The target, a bacterial DUF1858 domain-containing protein: MKLPITGDTLIEDVVRAYPKSVSVFLEFGIRAIVCGDVIWGTIKDEAERVGADLEKLLEALNKLTEERQIPTI

The starting binder, a 117-residue nanobody: QVQLQESGGGLVQAGGSLRLSCAASGSISHFFYLGWYRQAPGKQRELVAVIVFHLELYADSVKGRFTISRDNAKNTVYLQMDSLRPEDTAVYYCNAEKLGYPLLDYWGQGTQVTVSS

This is the structural model for those sequences.
């Protein structure tokens, strides 16, 4: 997956590369996993749908990749 | 505070199977993230398999061969490893995280898996 994470990044790509991102999405009101599968769409579109602050969300997600990064995945 | 203890590692011939267990000292029903990682000598730690809520995710290298599961009643996470290959040789670590304000990230001490050719 390409870094940094942007509003055009697919939520599925973030969750599969950094599964702990599900917790970050939830803190911003985004349920990244529904009915046993990762939701479709970009971070930007989902943030708009739920009224989340996109810039703060992206900051938290990119901080996660630095702090919780699993080498090689 | 929850402690994780891995077991079930050992020496196995290629093509064989092992089942790893990760026993928790407390309830795992509130963990949103339960997973297995591995680290081979001289390599970085890598994701093997995780359960995120109810979604199971696997590294491409183990898909179809490894199965992760959880038993909340026994507070245990399992990794069933079938069709083992020498490249699966590594120390396998259990990892868990609770959902909540403090990020409560727990790691076991690891169990060695060695697959001989």
């Amino acid at each position: 997956m390409k870094l940094p994470i942007t509003g055009d990044t697919l939520i599925e790509d973030v969750v599969r590369a950094y599964p702990k991102s599900v917790s970050v999405f939830l803190e911003f009101g985004i349920r990244a996993i529904v009915c046993g599968d990762v939701i479709w769409g970009t971070i930007k579109d989902e943030a708009e749908r739920v009224g989340a602050d996109l810039e703060k969300l992206l900051e938290a997600l990119n901080k996660l990749t630095e702090e919780r990064q699993i080498p090689t995945i | 505070q929850v402690q994780l203890q891995e077991s079930g590692g050992g020496l196995v011939q290629a093509g064989g199977s092992l089942r790893l267990s990760c026993a928790a000292s407390g309830s795992i029903s509130h963990f949103f993230y339960l997973g297995w990682y591995r680290q081979a000598p001289g390599k970085q730690r890598e994701l093997v398999a995780v359960i995120v809520f109810h979604l199971e995710l696997y590294a491409d290298s183990v898909k179809g061969r490894f199965t992760i599961s959880r038993d909340n009643a026994k507070n245990t996470v399992y990794l069933q490893m079938d069709s083992l290959r020498p490249e699966d040789t590594a120390v396998y670590y259990c990892n868990a995280e609770k959902l909540g304000y403090p990020l409560l990230d727990y790691w076991g001490q690891g169990t060695q898996v060695t697959v001989s050719s």

The site centered on a helical stretch of the target that presented Pro19, Lys20, Val22, Ser23 and Leu26, with Val15, Arg16 and the loop residue Ile33 nearby. The nanobody's CDR2 laid hydrophobic side chains against Pro19, Val22 and Ile33, its CDR1 set aromatic rings against Pro19, Lys20 and Ser23, and its CDR3 met Lys20 with polar and acidic groups. Numbering runs sequentially along each chain and follows no antibody scheme. All structures and binding outcomes here were computed, and none was measured.

## Trial 1: positions 50 and 105

The first trial mutated binder valine 50 to asparagine and aspartate 105 to leucine. Val50 had rested on target Pro19, and Asp105 had formed a salt bridge with target Lys20. With these mutations, the nanobody was predicted to bind more loosely, so the starting design remained the incumbent. No reliable pose emerged. Putting an amide against proline and removing a lysine's charge partner could each have been costly.

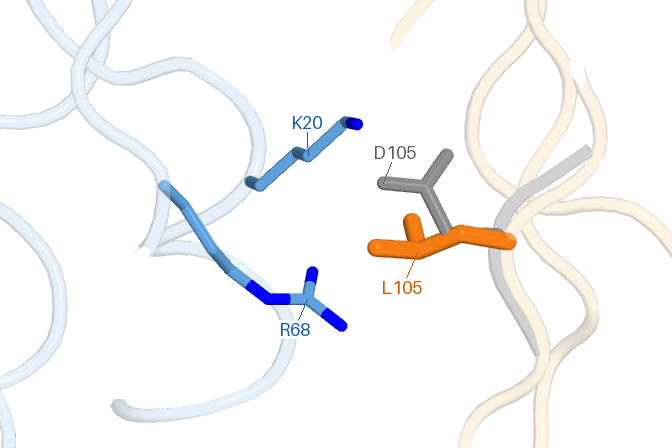
Aspartate 105 to leucine, overlaid on the earlier pose, with the old side chain in gray, the new one in orange and target Lys20 and Arg68 in blue. Each close-up shows one of several predicted models, with close polar atoms joined by dashes; only those that persist from model to model count as bonds in the text.

## Trial 2: position 32

The mutation was phenylalanine 32 to tyrosine, in a CDR1 ring that lay against target Ser23. Predicted binding improved, and the variant became the incumbent. Tyr32 lay against the same serine, so the contacts did not explain the gain. A ring tipped with a hydroxyl may simply have suited this polar part of the helix.

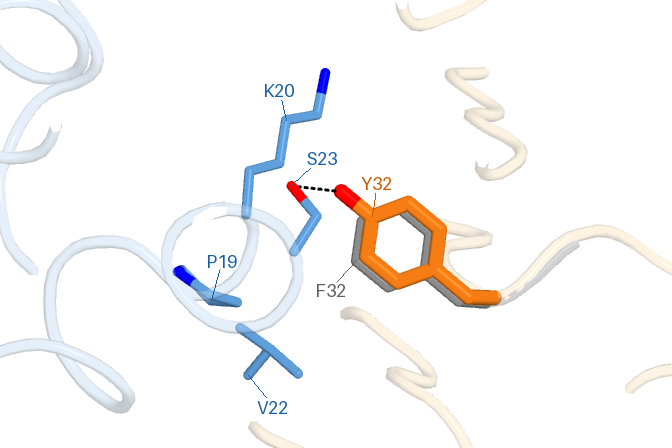
Phenylalanine 32 to tyrosine, with target Pro19, Lys20, Val22 and Ser23.

## Trial 3: positions 33 and 59

Binder tyrosine 33 to aspartate was paired with alanine 59 to isoleucine. Tyr33 had covered target Pro19 and Lys20, while Ala59 had made no lasting contact. Modelled with the target, the variant seemed a far weaker binder and was dropped. Its placement was uncertain. Aspartate can pair with lysine, but probably could not replace a ring's broad packing surface, although Ile59 may also have contributed.

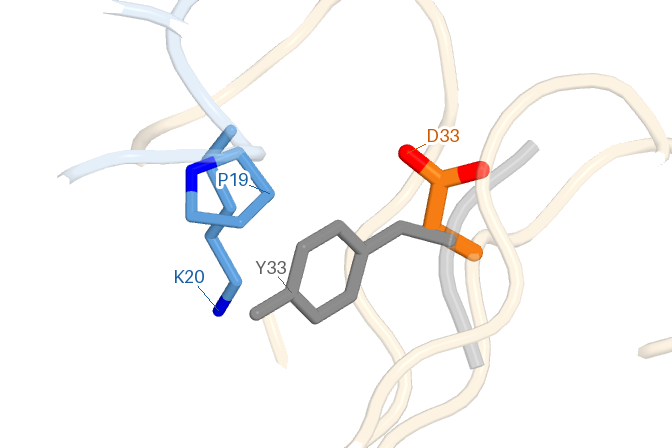
Tyrosine 33 to aspartate, overlaid on the earlier pose beside target Pro19 and Lys20.

## Trial 4: positions 53 and 55

Two CDR2 mutations came together, phenylalanine 53 to tyrosine and leucine 55 to threonine. Phe53 had touched target Val22, and Leu55 had touched target Ile33. This nanobody was predicted to bind much more loosely, and the incumbent stood. There was no trustworthy pose to inspect, but both mutations brought hydroxyls to a hydrophobic patch that probably offered them no partner.

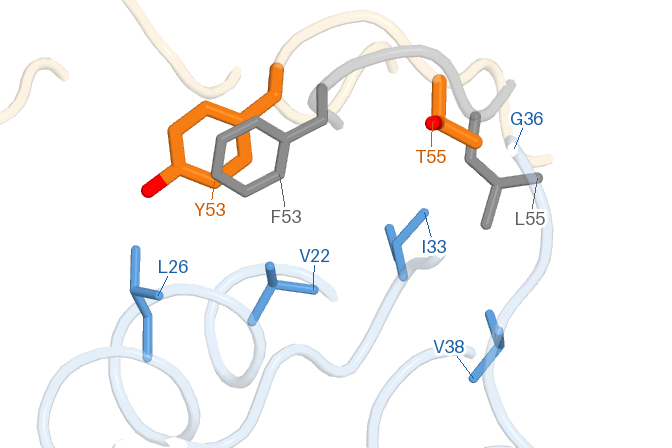
Phenylalanine 53 to tyrosine and leucine 55 to threonine, with target Val22, Leu26, Ile33, Gly36 and Val38.

## Trial 5: position 53

Phenylalanine 53 to glycine, tried alone, removed the binder ring that met target Val22. Computed binding deteriorated sharply, and Phe53 was kept. The complex could not be modelled with confidence. Lost hydrophobic contact was the likely cause, perhaps compounded by the flexibility that glycine gives a loop.

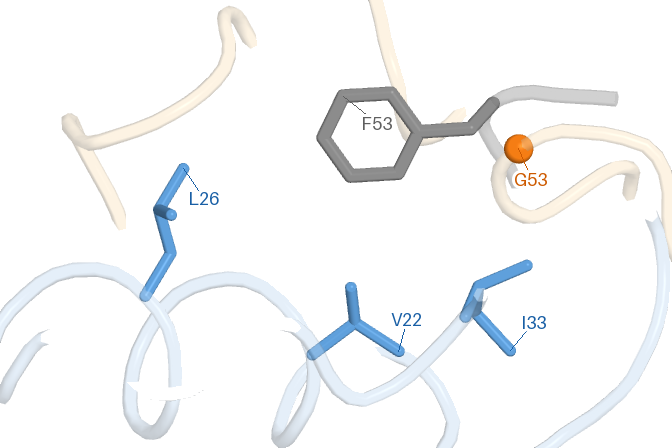
Phenylalanine 53 to glycine, with target Val22, Leu26 and Ile33.

## Trial 6: position 103

Leucine 103 to glutamine altered a CDR3 residue that only grazed target Ser23 and Arg68. The modelled variant seemed about as good a binder as the incumbent, which stayed. Gln103 made no steady contact, while binder Trp107 gained one with target Pro71. Position 103 was probably too peripheral for this exchange to matter much.

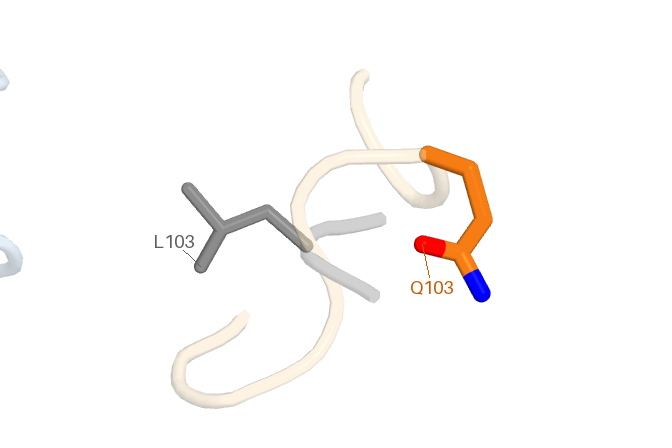
Leucine 103 to glutamine, with the earlier binder overlaid on the new pose and no target residue near enough to draw.

## Trial 7: positions 30 and 57

This trial combined binder histidine 30 to serine with leucine 57 to arginine. His30 had no regular partner, whereas Leu57 had sat against target Arg16 and Pro19. The prediction was for much looser binding, and neither mutation was kept. No dependable pose was found. Repulsion between the new arginine and target Arg16 was a plausible cause, though the two mutations were not separated.

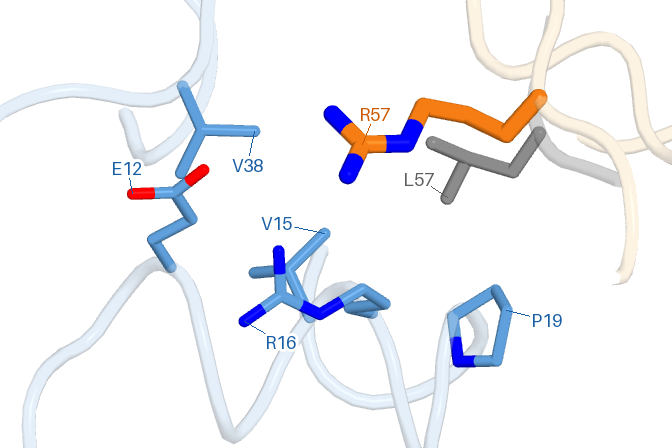
Leucine 57 to arginine, with target Glu12, Val15, Arg16, Pro19 and Val38.

## Trial 8: positions 57 and 99

Binder leucine 57 to phenylalanine came with leucine 99 to phenylalanine. The first leucine had contacted target Arg16 and Pro19, and the second target Ser23. Predicted binding deteriorated greatly, leaving the incumbent in place. The variant had no convincing pose. Either rigid phenyl ring may have fitted poorly where a leucine had been.

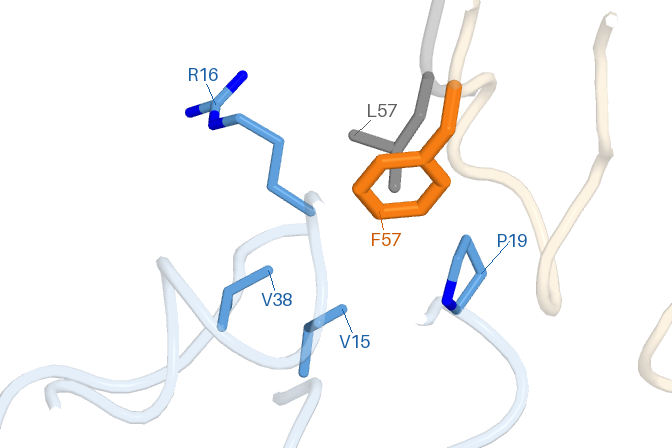
Leucine 57 to phenylalanine, with target Val15, Arg16, Pro19 and Val38.

## Trial 9: positions 54 and 57

The mutations were histidine 54 to asparagine and leucine 57 to methionine, both in CDR2. His54 had made no stable contact, and Leu57 had leaned on target Arg16 and Pro19. In the modelled complex the variant appeared a stronger binder, and both mutations were carried forward. Met57 kept those contacts and reached target Val15, as leucine had in the starting design, while Asn54 found no partner. A flexible, uncharged chain may have fitted where arginine and phenylalanine seemed not to, but an indirect effect of Asn54 remained possible.

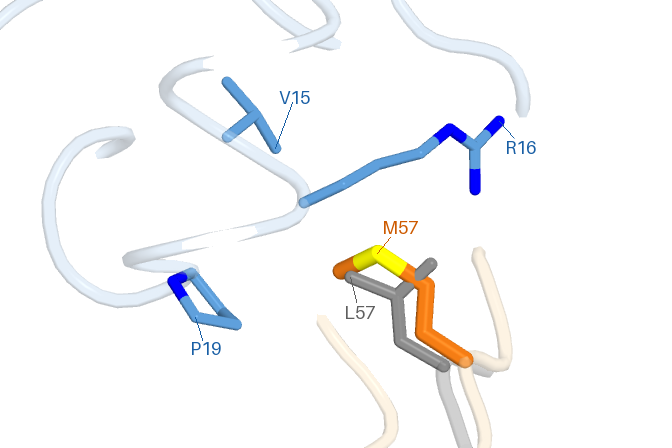
Leucine 57 to methionine, with target Val15, Arg16 and Pro19.

## Trial 10: position 33

Tyrosine 33 to phenylalanine took the hydroxyl off the binder ring covering target Pro19 and Lys20. The nanobody was predicted to bind more tightly and became the incumbent. Phe33 covered the same two residues. The ring presumably did the useful work, and the hydroxyl may have cost more to withdraw from water than it repaid.

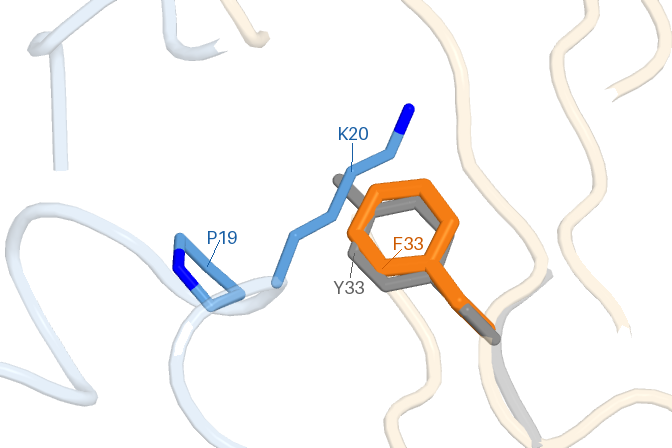
Tyrosine 33 to phenylalanine, with target Pro19 and Lys20.

## Trial 11: positions 56 and 99

Binder glutamate 56 to isoleucine accompanied leucine 99 to histidine. Glu56 had no steady contact, and Leu99 had touched target Ser23 and Leu26. Computed binding improved, and both mutations joined the incumbent. His99 retained that packing, extended it to target Glu27 and hydrogen-bonded to Ser23. Binder Tyr32 lost a hydrogen bond it had by then formed with Ser23, but gained contact with target Lys20. Histidine's ability to both pack and hydrogen-bond probably suited this mixed surface, though Ile56, which made no lasting contact, could have helped indirectly.

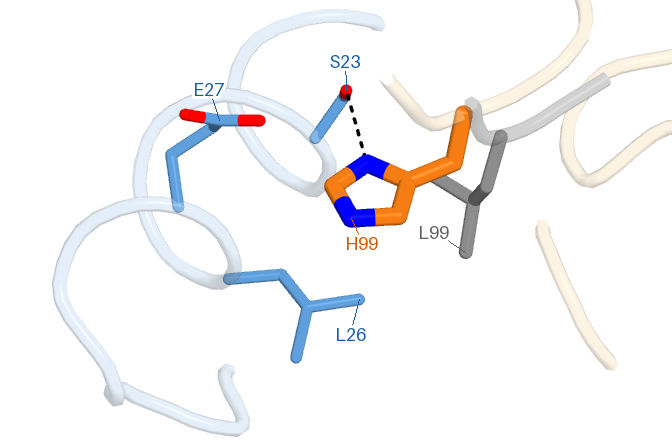
Leucine 99 to histidine, with target Ser23, Leu26 and Glu27.

## Trial 12: positions 32 and 95

This trial mutated binder tyrosine 32 to threonine and asparagine 95 to serine. Tyr32 had lain across target Lys20 and Ser23, and Asn95 had hydrogen-bonded to Lys20. As modelled, the variant looked a far weaker binder and was set aside. Ser95 kept the bond to Lys20, and binder Thr32 and Glu97 each bonded to Ser23. However, the pose shifted, Glu97 lost its salt bridge to Lys20, and binder Leu47 and Met57 left target Ile73. The new hydrogen bonds apparently could not offset those losses.

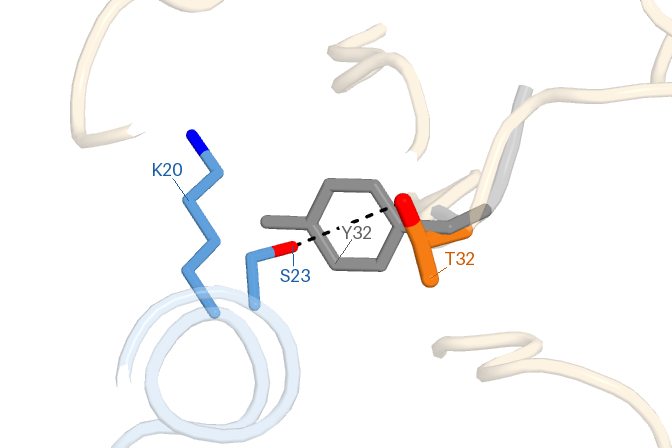
Tyrosine 32 to threonine, with target Lys20 and Ser23.

## Trial 13: position 32

Tyrosine 32 to valine, on its own, replaced the binder ring spanning target Lys20 and Ser23. Much looser binding was predicted, and Tyr32 stayed. Val32 only brushed target Val22 and Ser23. Binder Glu97 again traded its Lys20 salt bridge for a hydrogen bond to Ser23, and the same Ile73 contacts disappeared. The repetition suggested that the ring helped hold the wider interface in register.

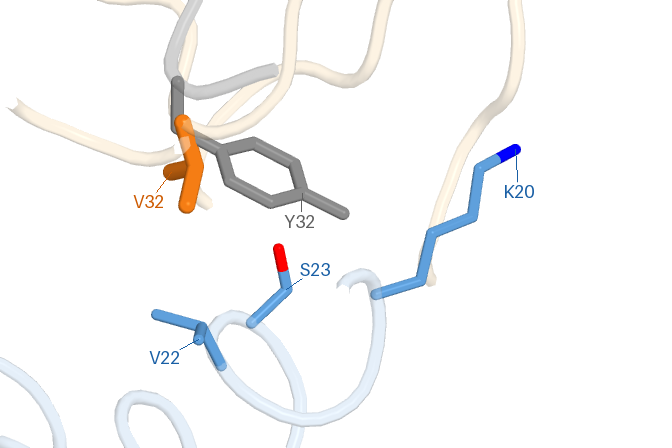
Tyrosine 32 to valine, with target Lys20, Val22 and Ser23.

## Trial 14: positions 53 and 58

Binder phenylalanine 53 to tryptophan was combined with tyrosine 58 to alanine. Phe53 had rested on target Val22, and Tyr58 had skimmed target Ile73. Predicted binding deteriorated, so the incumbent held. Trp53 reached target Leu26 and Ile33 as well as Val22, and Ala58 still skimmed Ile73. These contacts did not account for the decline. The larger ring may have strained the loop, or Tyr58 may have supported the nanobody's own structure.

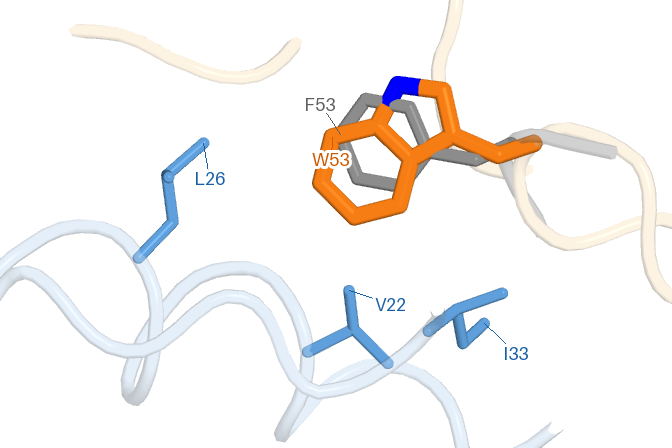
Phenylalanine 53 to tryptophan, with target Val22, Leu26 and Ile33.

## Trial 15: positions 59 and 97

The binder mutations were alanine 59 to glutamate and glutamate 97 to aspartate. Ala59 had lightly touched target Ile73, while Glu97 had both packed against target Lys20 and paired with its charge. The modelled variant seemed much weaker and was not adopted. Asp97 preserved both interactions, Glu59 had no stable contact, and binder Tyr101 gained one with target Val24. Binder His99, however, lost its hydrogen bond to Ser23, and Leu47 and Met57 parted from Ile73. The shorter acid may have pulled the interface out of line to reach Lys20, or the new charge at 59 may have displaced Ile73.

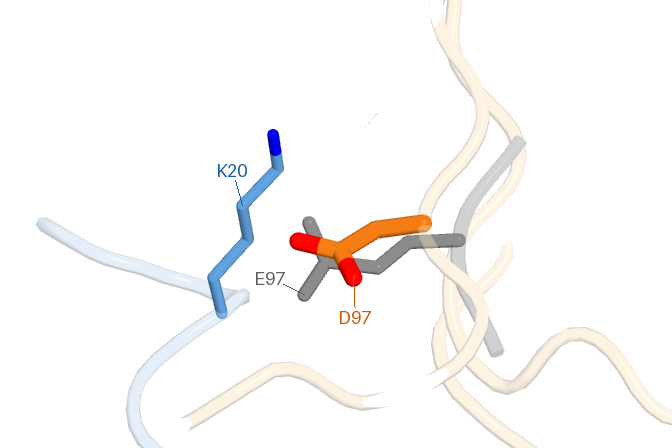
Glutamate 97 to aspartate, with target Lys20.

## Trial 16: position 32

Tyrosine 32 to tryptophan enlarged the binder ring lying on target Lys20 and Ser23. This nanobody was expected to bind far more loosely, and the incumbent was retained. Trp32 kept both contacts and added target Val22, but binder His99 no longer packed against Ser23, and Leu47 and Met57 again lost target Ile73. Taken with threonine and valine, this suggested a space sized for a single ring.

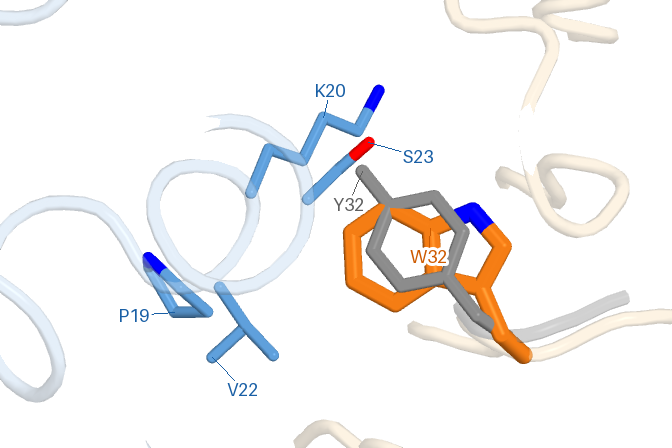
Tyrosine 32 to tryptophan, with target Pro19, Lys20, Val22 and Ser23.

## Trial 17: positions 33 and 52

Binder phenylalanine 33 to glutamate was paired with valine 52 to phenylalanine. Phe33 had covered target Pro19 and Lys20, and Val52 had nestled against target Val22 and Ile33. Computed binding deteriorated severely, and neither mutation was kept. The pose was unresolved. As in trial 3, an acid probably substituted poorly for the ring at 33, though crowding by Phe52 was also plausible.

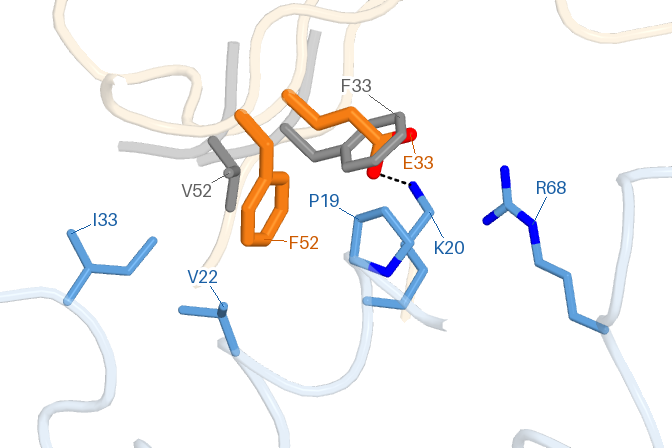
Phenylalanine 33 to glutamate and valine 52 to phenylalanine, with target Pro19, Lys20, Val22, Ile33 and Arg68.

## The design and the site

The best design overall was the incumbent from trial 11: QVQLQESGGGLVQAGGSLRLSCAASGSISHFYFLGWYRQAPGKQRELVAVIVFNLIMYADSVKGRFTISRDNAKNTVYLQMDSLRPEDTAVYYCNAEKHGYPLLDYWGQGTQVTVSS

It differed from the start by Tyr32, Phe33, Asn54, Ile56, Met57 and His99, and was predicted to bind far better, with a confidently modelled interface. Of these, only Tyr32 and Phe33 had been introduced singly.

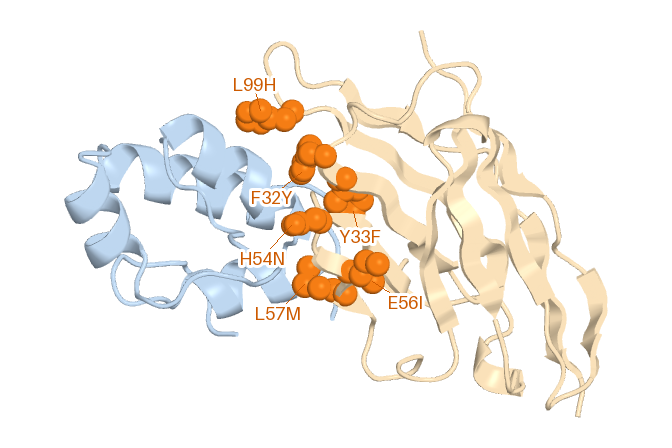
The whole final complex, with the target in pale blue, the binder in pale orange and the side chains that differ from the start as orange spheres.

The predictions favored a binder that surrounded target Pro19 and Lys20. That meant single aromatic rings in CDR1, tyrosine at 32 and phenylalanine at 33, together with a hydrogen bond to the lysine from binder Asn95 and salt bridges from Glu97 and Asp105. Farther along the helix, the favored design placed histidine at 99 against target Ser23, Leu26 and Glu27.

Elsewhere the predictions favored closely fitted hydrophobic side chains. Binder Leu47 and Val50 met target Pro19, binder Val52, Phe53 and Leu55 covered target Val22 and Ile33, and the flexible Met57 lay on target Arg16 and Pro19. Near the target's C-terminus, Ile73 touched binder Leu47 and Met57, and Ile70 touched binder Arg45.

The clearest changes to avoid, on these predictions, were shrinking or enlarging the ring at 32 and removing the ring at 53. Paired mutations also cautioned, less conclusively, against acids at 33, polar groups at 50, 53 or 55, extra bulk at 52 or 53, arginine or phenylalanine at 57, and shortening or removing the acids around target Lys20. Extra local contacts were not enough, since both tryptophan variants touched more of the target at the mutated position and were still predicted to bind less well.